Tuning a nanobody against a STAS domain protein

The surface this nanobody covered ran from a set of beta strands across neighbouring loops to the helices beside them, mixing exposed hydrophobic side chains with acidic ones. It belonged to a STAS domain-containing protein from Candidatus Liptonbacteria, and the sequence used may be just one domain of that protein.

Target sequence: MEQTTTSELVIQKDEIDGVEVFSAFGDLIISTAKGLLGKAEESILEEKSKIVFNLTLIDFMDKFGIGIVVKTCQEIKKENGKFAIILNPVLSELFKKCRLDDYVKIFVCGEGDDLAEKEKEAVNWVRS

Starting nanobody: QVQLVETGGGLVQAGGSLRLSCVASGGLSGLEIVGWFRQAPGKERDFVAGITIGDGRTYYQDSVKGRFTISRDNAKNTVYLQMNSLKPEDTAVYYCKAQLYWSESSYRAEYVWGRGTLVTVSS

This is the structural model for those sequences.
């Protein structure tokens, strides 16, 4: 019997210097990924189209999760906004293997890096 | 191997307080994030609060903001959840979870759960 009790995605929204920053915890997969897109769409409807996803705290991302990140990027670009994501090095390499690193702006937070500083870099980039 | 042990659960009246402890065998050094989750009877396990071990940033589910505080004490290898202004809807088994490292071969975090501690909030 498959149990779905561990596949929830928690999304926390913060605002930093006028930029919406969404931090996600858990699995970013088919059953959860549309919720993250939905949060970004709510921000767009409020005329807030400068958005950062902090994905350093998730446990897993499948191809549907990657697809939702790409779709979010597309929706933000349609609104003349800017979008960046923060990834750990493992996920950053996955995006590079998928040839998405030229399409989605990526900031990498690895061992020895300060997440707060990486968030500031990403926020500054999307504000520019 | 890292093992997590939760303590501090119990029966408390609404409006009361409890402090939960999650002790990590082998210490907190080397962990990425430690979080508290809860599971009420018949419900899925829900995120409550999290703390990044490296820089100490904290994250909270909306329903507990202002009432619960997550903290860490590296010297005691312990993450705490201070729960104030408890409500009957906070009744659940509370679990500690630690993210250990990311697998480059599976693109997935390795993690461990504690066995849980029961919190019952009576009206």

All structures and binding outcomes here were computed, and none was checked by experiment. Residues are numbered sequentially along each chain, without an antibody numbering scheme. A script chose the swaps, all in the nanobody, and each round was compared with the parent sequence, meaning the best design up to that point.

Round 1 tried R108Y in CDR3, where the arginine had rested against the target's Phe60. The predicted effect was strongly negative, and the starting design remained the parent. The model could not place the variant reliably, so there were no new contacts to interpret. Losing a positive charge near acidic target residues may have mattered, but that is a guess.

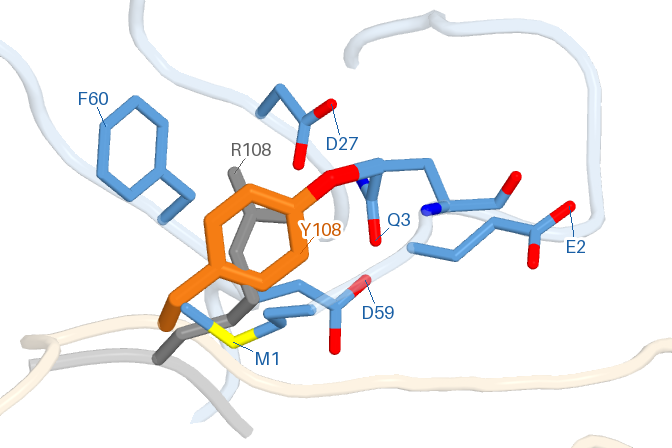
R108Y near the target's Asp27, Asp59 and Phe60, with the old side chain in gray, the new one in orange and target residues in blue. The close-ups each come from a single predicted structure, whose polar contacts are dashed; the discussion ignores those that don't recur across predictions.

Round 2 paired Y59W in CDR2 with E104M in CDR3. The tyrosine had lain against the target's Gln12, Ser23, Phe25 and Leu57, while the glutamate only grazed its Val90. The predicted effect was neutral, and neither swap was kept. The tryptophan traded Phe25 for Leu115 and hydrogen-bonded to Ser23, and the methionine settled against Val90. Gains and losses may simply have cancelled.

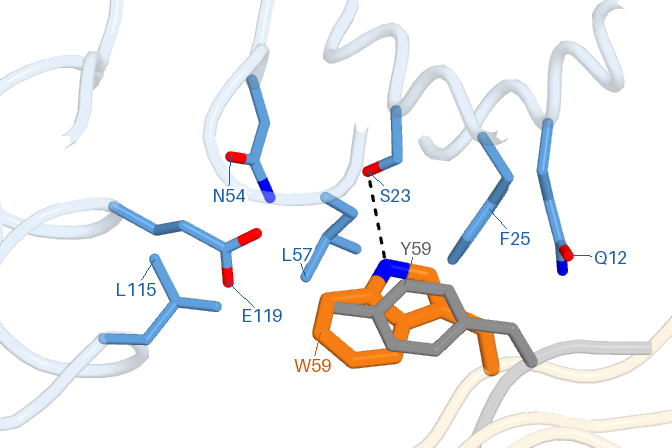
Y59W with the target's Gln12, Ser23, Phe25, Leu57 and Leu115.

In round 3 the swap was E32F, at a CDR1 glutamate with no lasting target contact. This variant was more likely to bind, by the model, and became the parent sequence. The new ring covered the target's Thr56 and Leu57, probably turning an idle position into useful hydrophobic contact. Elsewhere, the nanobody's Asp55 reached Asp114 and Leu115 and its Tyr59 hydrogen-bonded to Asn54, although its Ile33 slipped off Phe25.

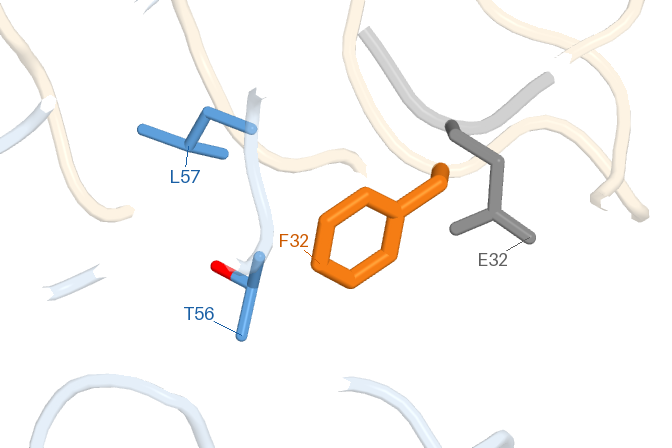
E32F with the target's Thr56 and Leu57.

Round 4 changed the next residue with I33F. By then the isoleucine touched only the target's Leu57. The swap was computed to be favorable and was carried forward. Phenylalanine spanned both Phe25 and Leu57, suggesting that the larger ring filled this hydrophobic patch better. The nanobody's Gln99 also gained contact with Leu57, including a backbone hydrogen bond, and its Tyr101 met the target's Glu111.

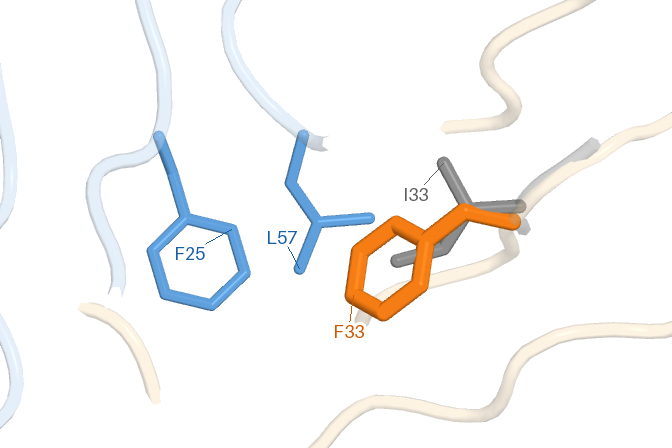
I33F with the target's Phe25 and Leu57.

Round 5 tested Y59M, removing a tyrosine that contacted the target's Ser23 and Leu57 and hydrogen-bonded to Asn54 and Glu119. The variant was about as likely to bind, by the model, so the parent stayed. Methionine kept only Leu57. The nanobody's Phe37 picked up Val10 and Phe25 and its Thr52 picked up Leu115, while its Phe47 left Val10. That rearrangement may have offset the missing hydrogen bonds.

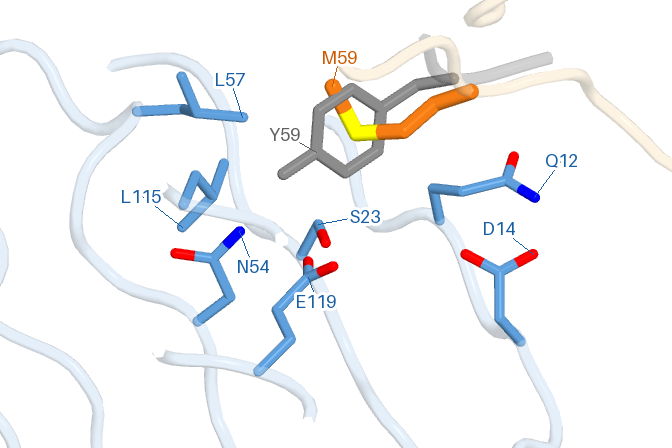
Y59M with the target's Ser23, Asn54, Leu57 and Glu119.

Round 6 combined R57N in CDR2 with E104L. The arginine had formed a salt bridge with the target's Glu119, and the glutamate now leaned on Val90. The predicted effect was negative, and both were dropped. Leucine still met Val90, but asparagine hardly reached Glu119, and hydrogen bonds from the nanobody's Tyr59 and Gln99 disappeared. The lost salt bridge was a plausible cause, though the swaps were not separated.

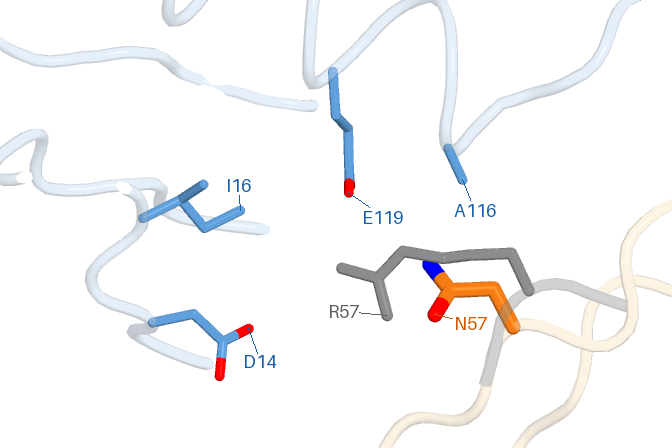
R57N with the target's Asp14, Ala116 and Glu119.

Round 7 brought Y59I together with S103L in CDR3. The tyrosine still had its contacts with the target's Ser23, Leu57, Asn54 and Glu119, and the serine just brushed Val90. The pair was computed to be unfavorable and was discarded. Isoleucine only skimmed Gln12 and Leu57, leucine found no steady partner, and the nanobody's Trp102 lost its hydrogen bond to the Ile58 backbone. A short, branched side chain may have fitted position 59 poorly, but S103L could also have contributed.

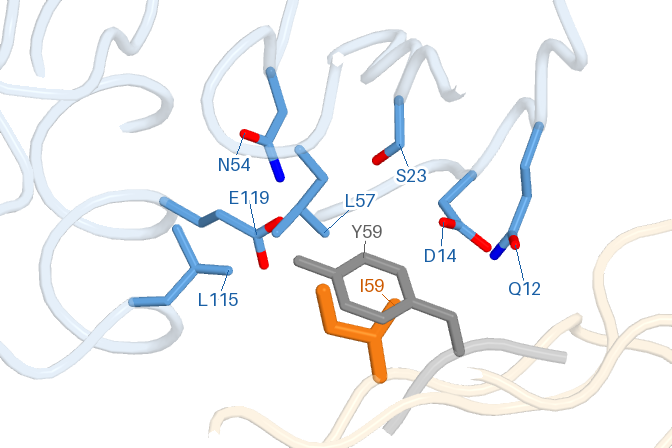
Y59I with the target's Gln12, Ser23, Asn54, Leu57 and Glu119.

Round 8 replaced two CDR3 tyrosines through Y107L and Y111V. The first had contacted the target's Val90 and Leu94 and hydrogen-bonded to its Lys97, and the second had rested on its Asp59. The resulting nanobody was more likely to bind, by the model, and took over as the parent sequence. Leucine barely reached Phe60 and Val90, valine stayed on Asp59, and the nanobody's Glu104 left Val90. These thinner contacts did not explain the gain, and neither swap could be credited alone.

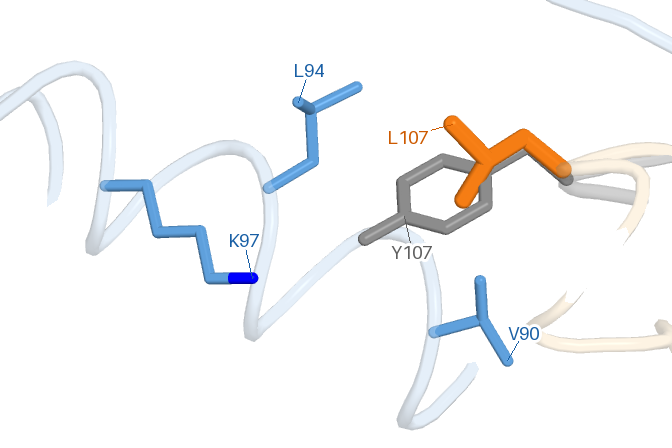
Y107L with the target's Val90, Leu94 and Lys97.

Round 9 was Q99R. This CDR3 glutamine had sat against the target's Leu57, hydrogen-bonding to Asp59 and to the backbone of Leu57 and Ile58. The predicted effect was negative, leaving the parent in place. Arginine made a salt bridge with Asp59 and kept the Ile58 bond, but lost the Leu57 bond, while the nanobody's Trp102 came away from Ile58 and Asp59. The longer side chain probably disturbed a close fit by more than the charge pairing repaid.

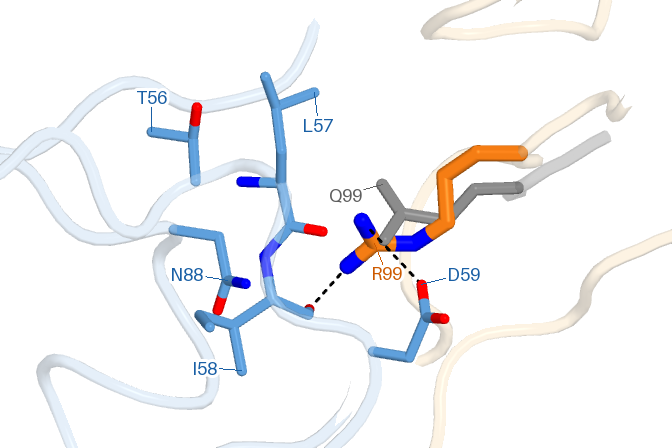
Q99R with the target's Leu57, Ile58 and Asp59.

Round 10 tried Q99I on the same glutamine, with its bonds to the target's Leu57, Ile58 and Asp59. The variant was less likely to bind, by the model, and was set aside. Isoleucine still touched Leu57 but could form no side-chain hydrogen bonds, and the nanobody's Tyr101 lost Glu111. Taken with the arginine result, this suggested that the site needed both glutamine's size and its polar amide.

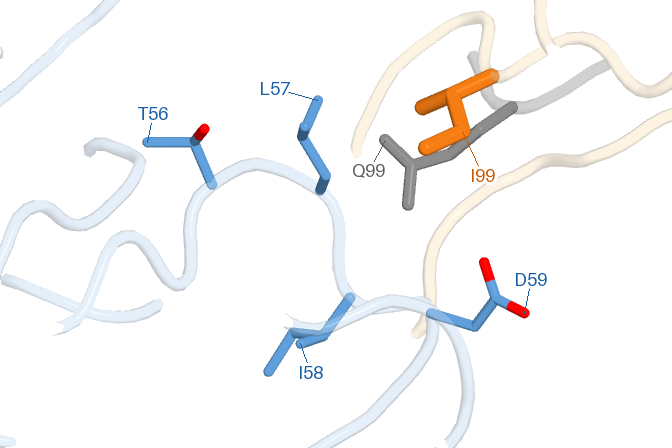
Q99I with the target's Leu57, Ile58 and Asp59.

Round 11 made W102I in CDR3. The tryptophan had nestled among the target's Ile58, Asp59, Phe60, Asn88, Val90 and Leu91, with a hydrogen bond to the Ile58 backbone. The swap was computed to be strongly unfavorable and was not kept. Isoleucine reached only Val90 and Leu91. Being hydrophobic was apparently insufficient without the broad indole ring and its hydrogen-bonding NH.

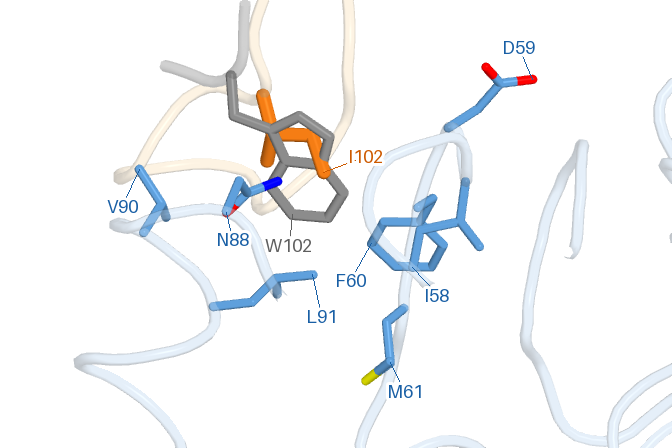
W102I with the target's Ile58, Asp59, Phe60, Asn88, Val90 and Leu91.

Round 12 joined L31I in CDR1 with D55T in CDR2. The leucine had no stable target contact. The aspartate touched the target's Asp114 and Leu115 and hydrogen-bonded to the backbone of Leu115 and Ala116, which put two negative charges close together. The predicted effect was positive, and both swaps entered the parent sequence. Isoleucine likewise stayed off the target, while threonine contacted Asp114 and hydrogen-bonded to it. Relief of charge repulsion was a likely reason, although an indirect contribution from L31I could not be excluded.

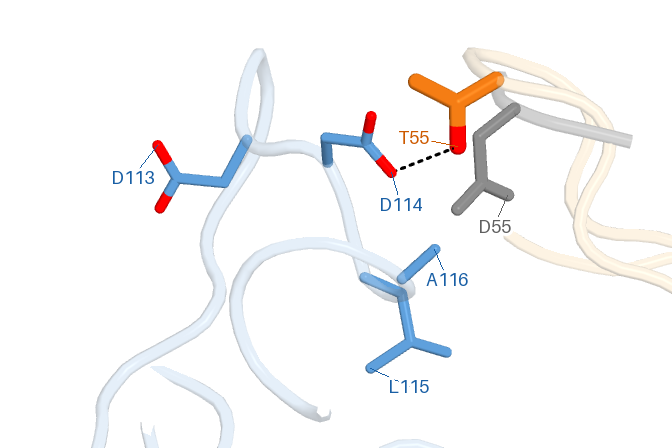
D55T with the target's Asp113, Asp114, Leu115 and Ala116.

Round 13 tested F33Q with V111L. The phenylalanine had covered the target's Phe25 and Leu57, and the valine had touched Asp59. This variant was much less likely to bind, by the model, and the parent was retained. Glutamine held on to Leu57 and bonded to its backbone but gave up Phe25, and the nanobody's Gln99 stopped packing against Leu57. Leucine kept the Asp59 contact, so the missing ring was the likelier cause, though it was not isolated.

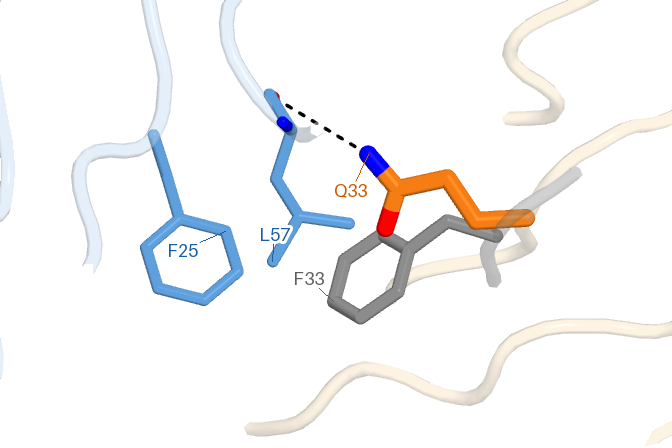
F33Q with the target's Phe25 and Leu57.

Round 14 applied F33Y to that same ring over the target's Phe25 and Leu57. The swap was computed to be roughly neutral, and phenylalanine stayed. Tyrosine preserved both contacts and added a hydrogen bond to the Leu57 backbone, while the nanobody's Gln99 again lost its packing there. Aromatic coverage seemed to matter more than the extra bond.

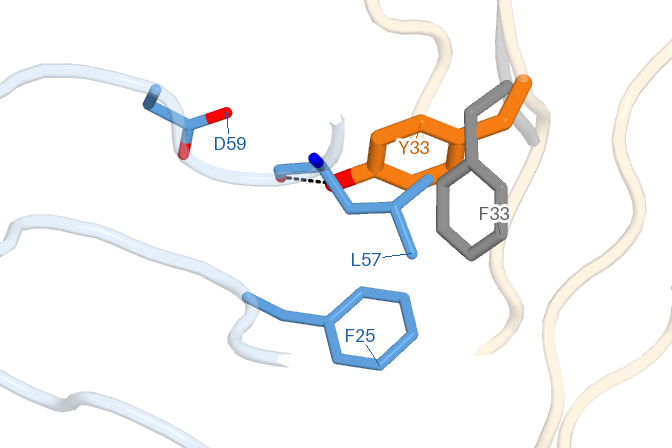
F33Y with the target's Phe25, Leu57 and Asp59.

Round 15 introduced R57Y, at an arginine that now formed salt bridges with the target's Asp14 and Glu119. The predicted effect was negative, so the arginine remained. Tyrosine lay against Leu115, Ala116 and Glu119 and hydrogen-bonded to Glu119. A neutral ring apparently could not replace a positive charge between two carboxylates.

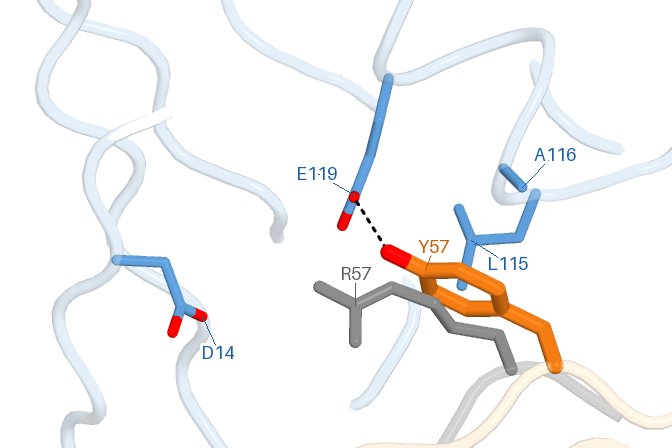
R57Y with the target's Asp14, Leu115, Ala116 and Glu119.

Round 16 combined R57Q and R108Y, removing the arginine paired with the target's Asp14 and Glu119 and the one resting on Phe60. The combination was computed to be highly unfavorable and was dropped. Glutamine touched only Ala116, while tyrosine kept Phe60. The nanobody's Phe32 lost Thr56, its Tyr59 shifted off Ser23 and Phe25, and its Asp62 came close to the similarly charged Asp14. Both positions had fared badly without arginine before, so both swaps may have contributed.

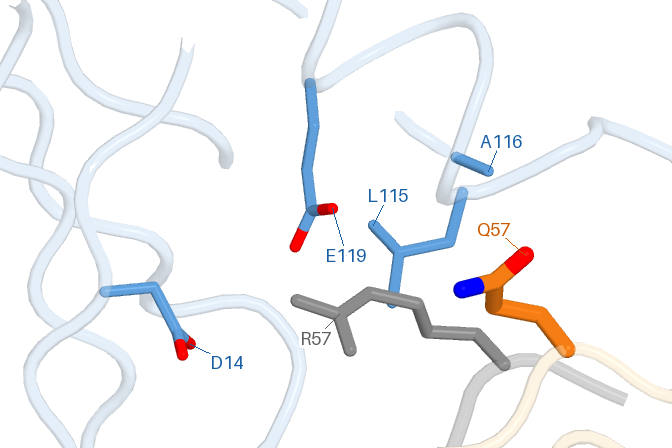
R57Q with the target's Asp14, Leu115, Ala116 and Glu119.

Round 17 tried L107N, where the leucine made only glancing contact with the target's Phe60 and Val90. The predicted effect was negligible, and the parent was unchanged. Asparagine grazed the same residues, suggesting that this position contributed little directly.

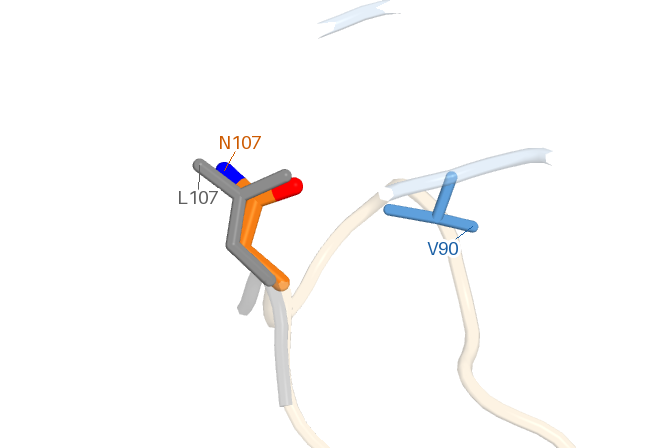
L107N with the target's Val90.

The best design overall was the one from round 12, carrying L31I, E32F, I33F, D55T, Y107L and Y111V. It was far more likely to bind than the starting nanobody, by the model, and its interface was predicted with confidence.

Final nanobody: QVQLVETGGGLVQAGGSLRLSCVASGGLSGIFFVGWFRQAPGKERDFVAGITIGTGRTYYQDSVKGRFTISRDNAKNTVYLQMNSLKPEDTAVYYCKAQLYWSESSLRAEVVWGRGTLVTVSS

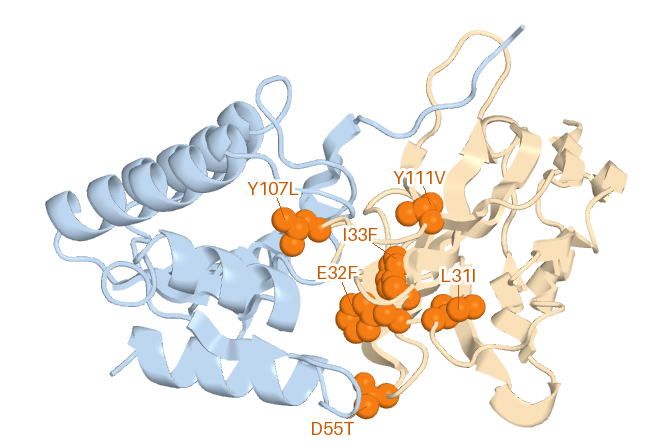
The whole final complex, with the target in pale blue, the nanobody in pale orange and side chains that differ from the start as orange spheres.

For this target, the predictions favored aromatic rings at nanobody positions 32 and 33, covering the target's Thr56, Leu57 and Phe25, with phenylalanine and tyrosine about equal at 33. In CDR3 they favored Gln99 bonding to the target's Leu57 to Asp59 stretch and Trp102 filling the space between that loop and Val90 and Leu91. The nanobody's Lys97 and Ala109 also held the target's Asp59, but were never varied. On the acidic side, the predictions favored Arg57 facing the target's Asp14 and Glu119, and a small neutral hydrogen-bonding residue at 55 beside Asp114, though that swap came paired with another. Arg108 near the target's Phe60 was worth keeping, for reasons the contacts left unclear. Position 59 tolerated methionine, and tryptophan in a paired swap, while 107 accepted leucine or asparagine. The things to avoid, by the model, were removing either arginine, shrinking Trp102, replacing Gln99 with a longer or nonpolar side chain, giving up the ring at 33, and probably placing a negative charge beside the target's Asp114.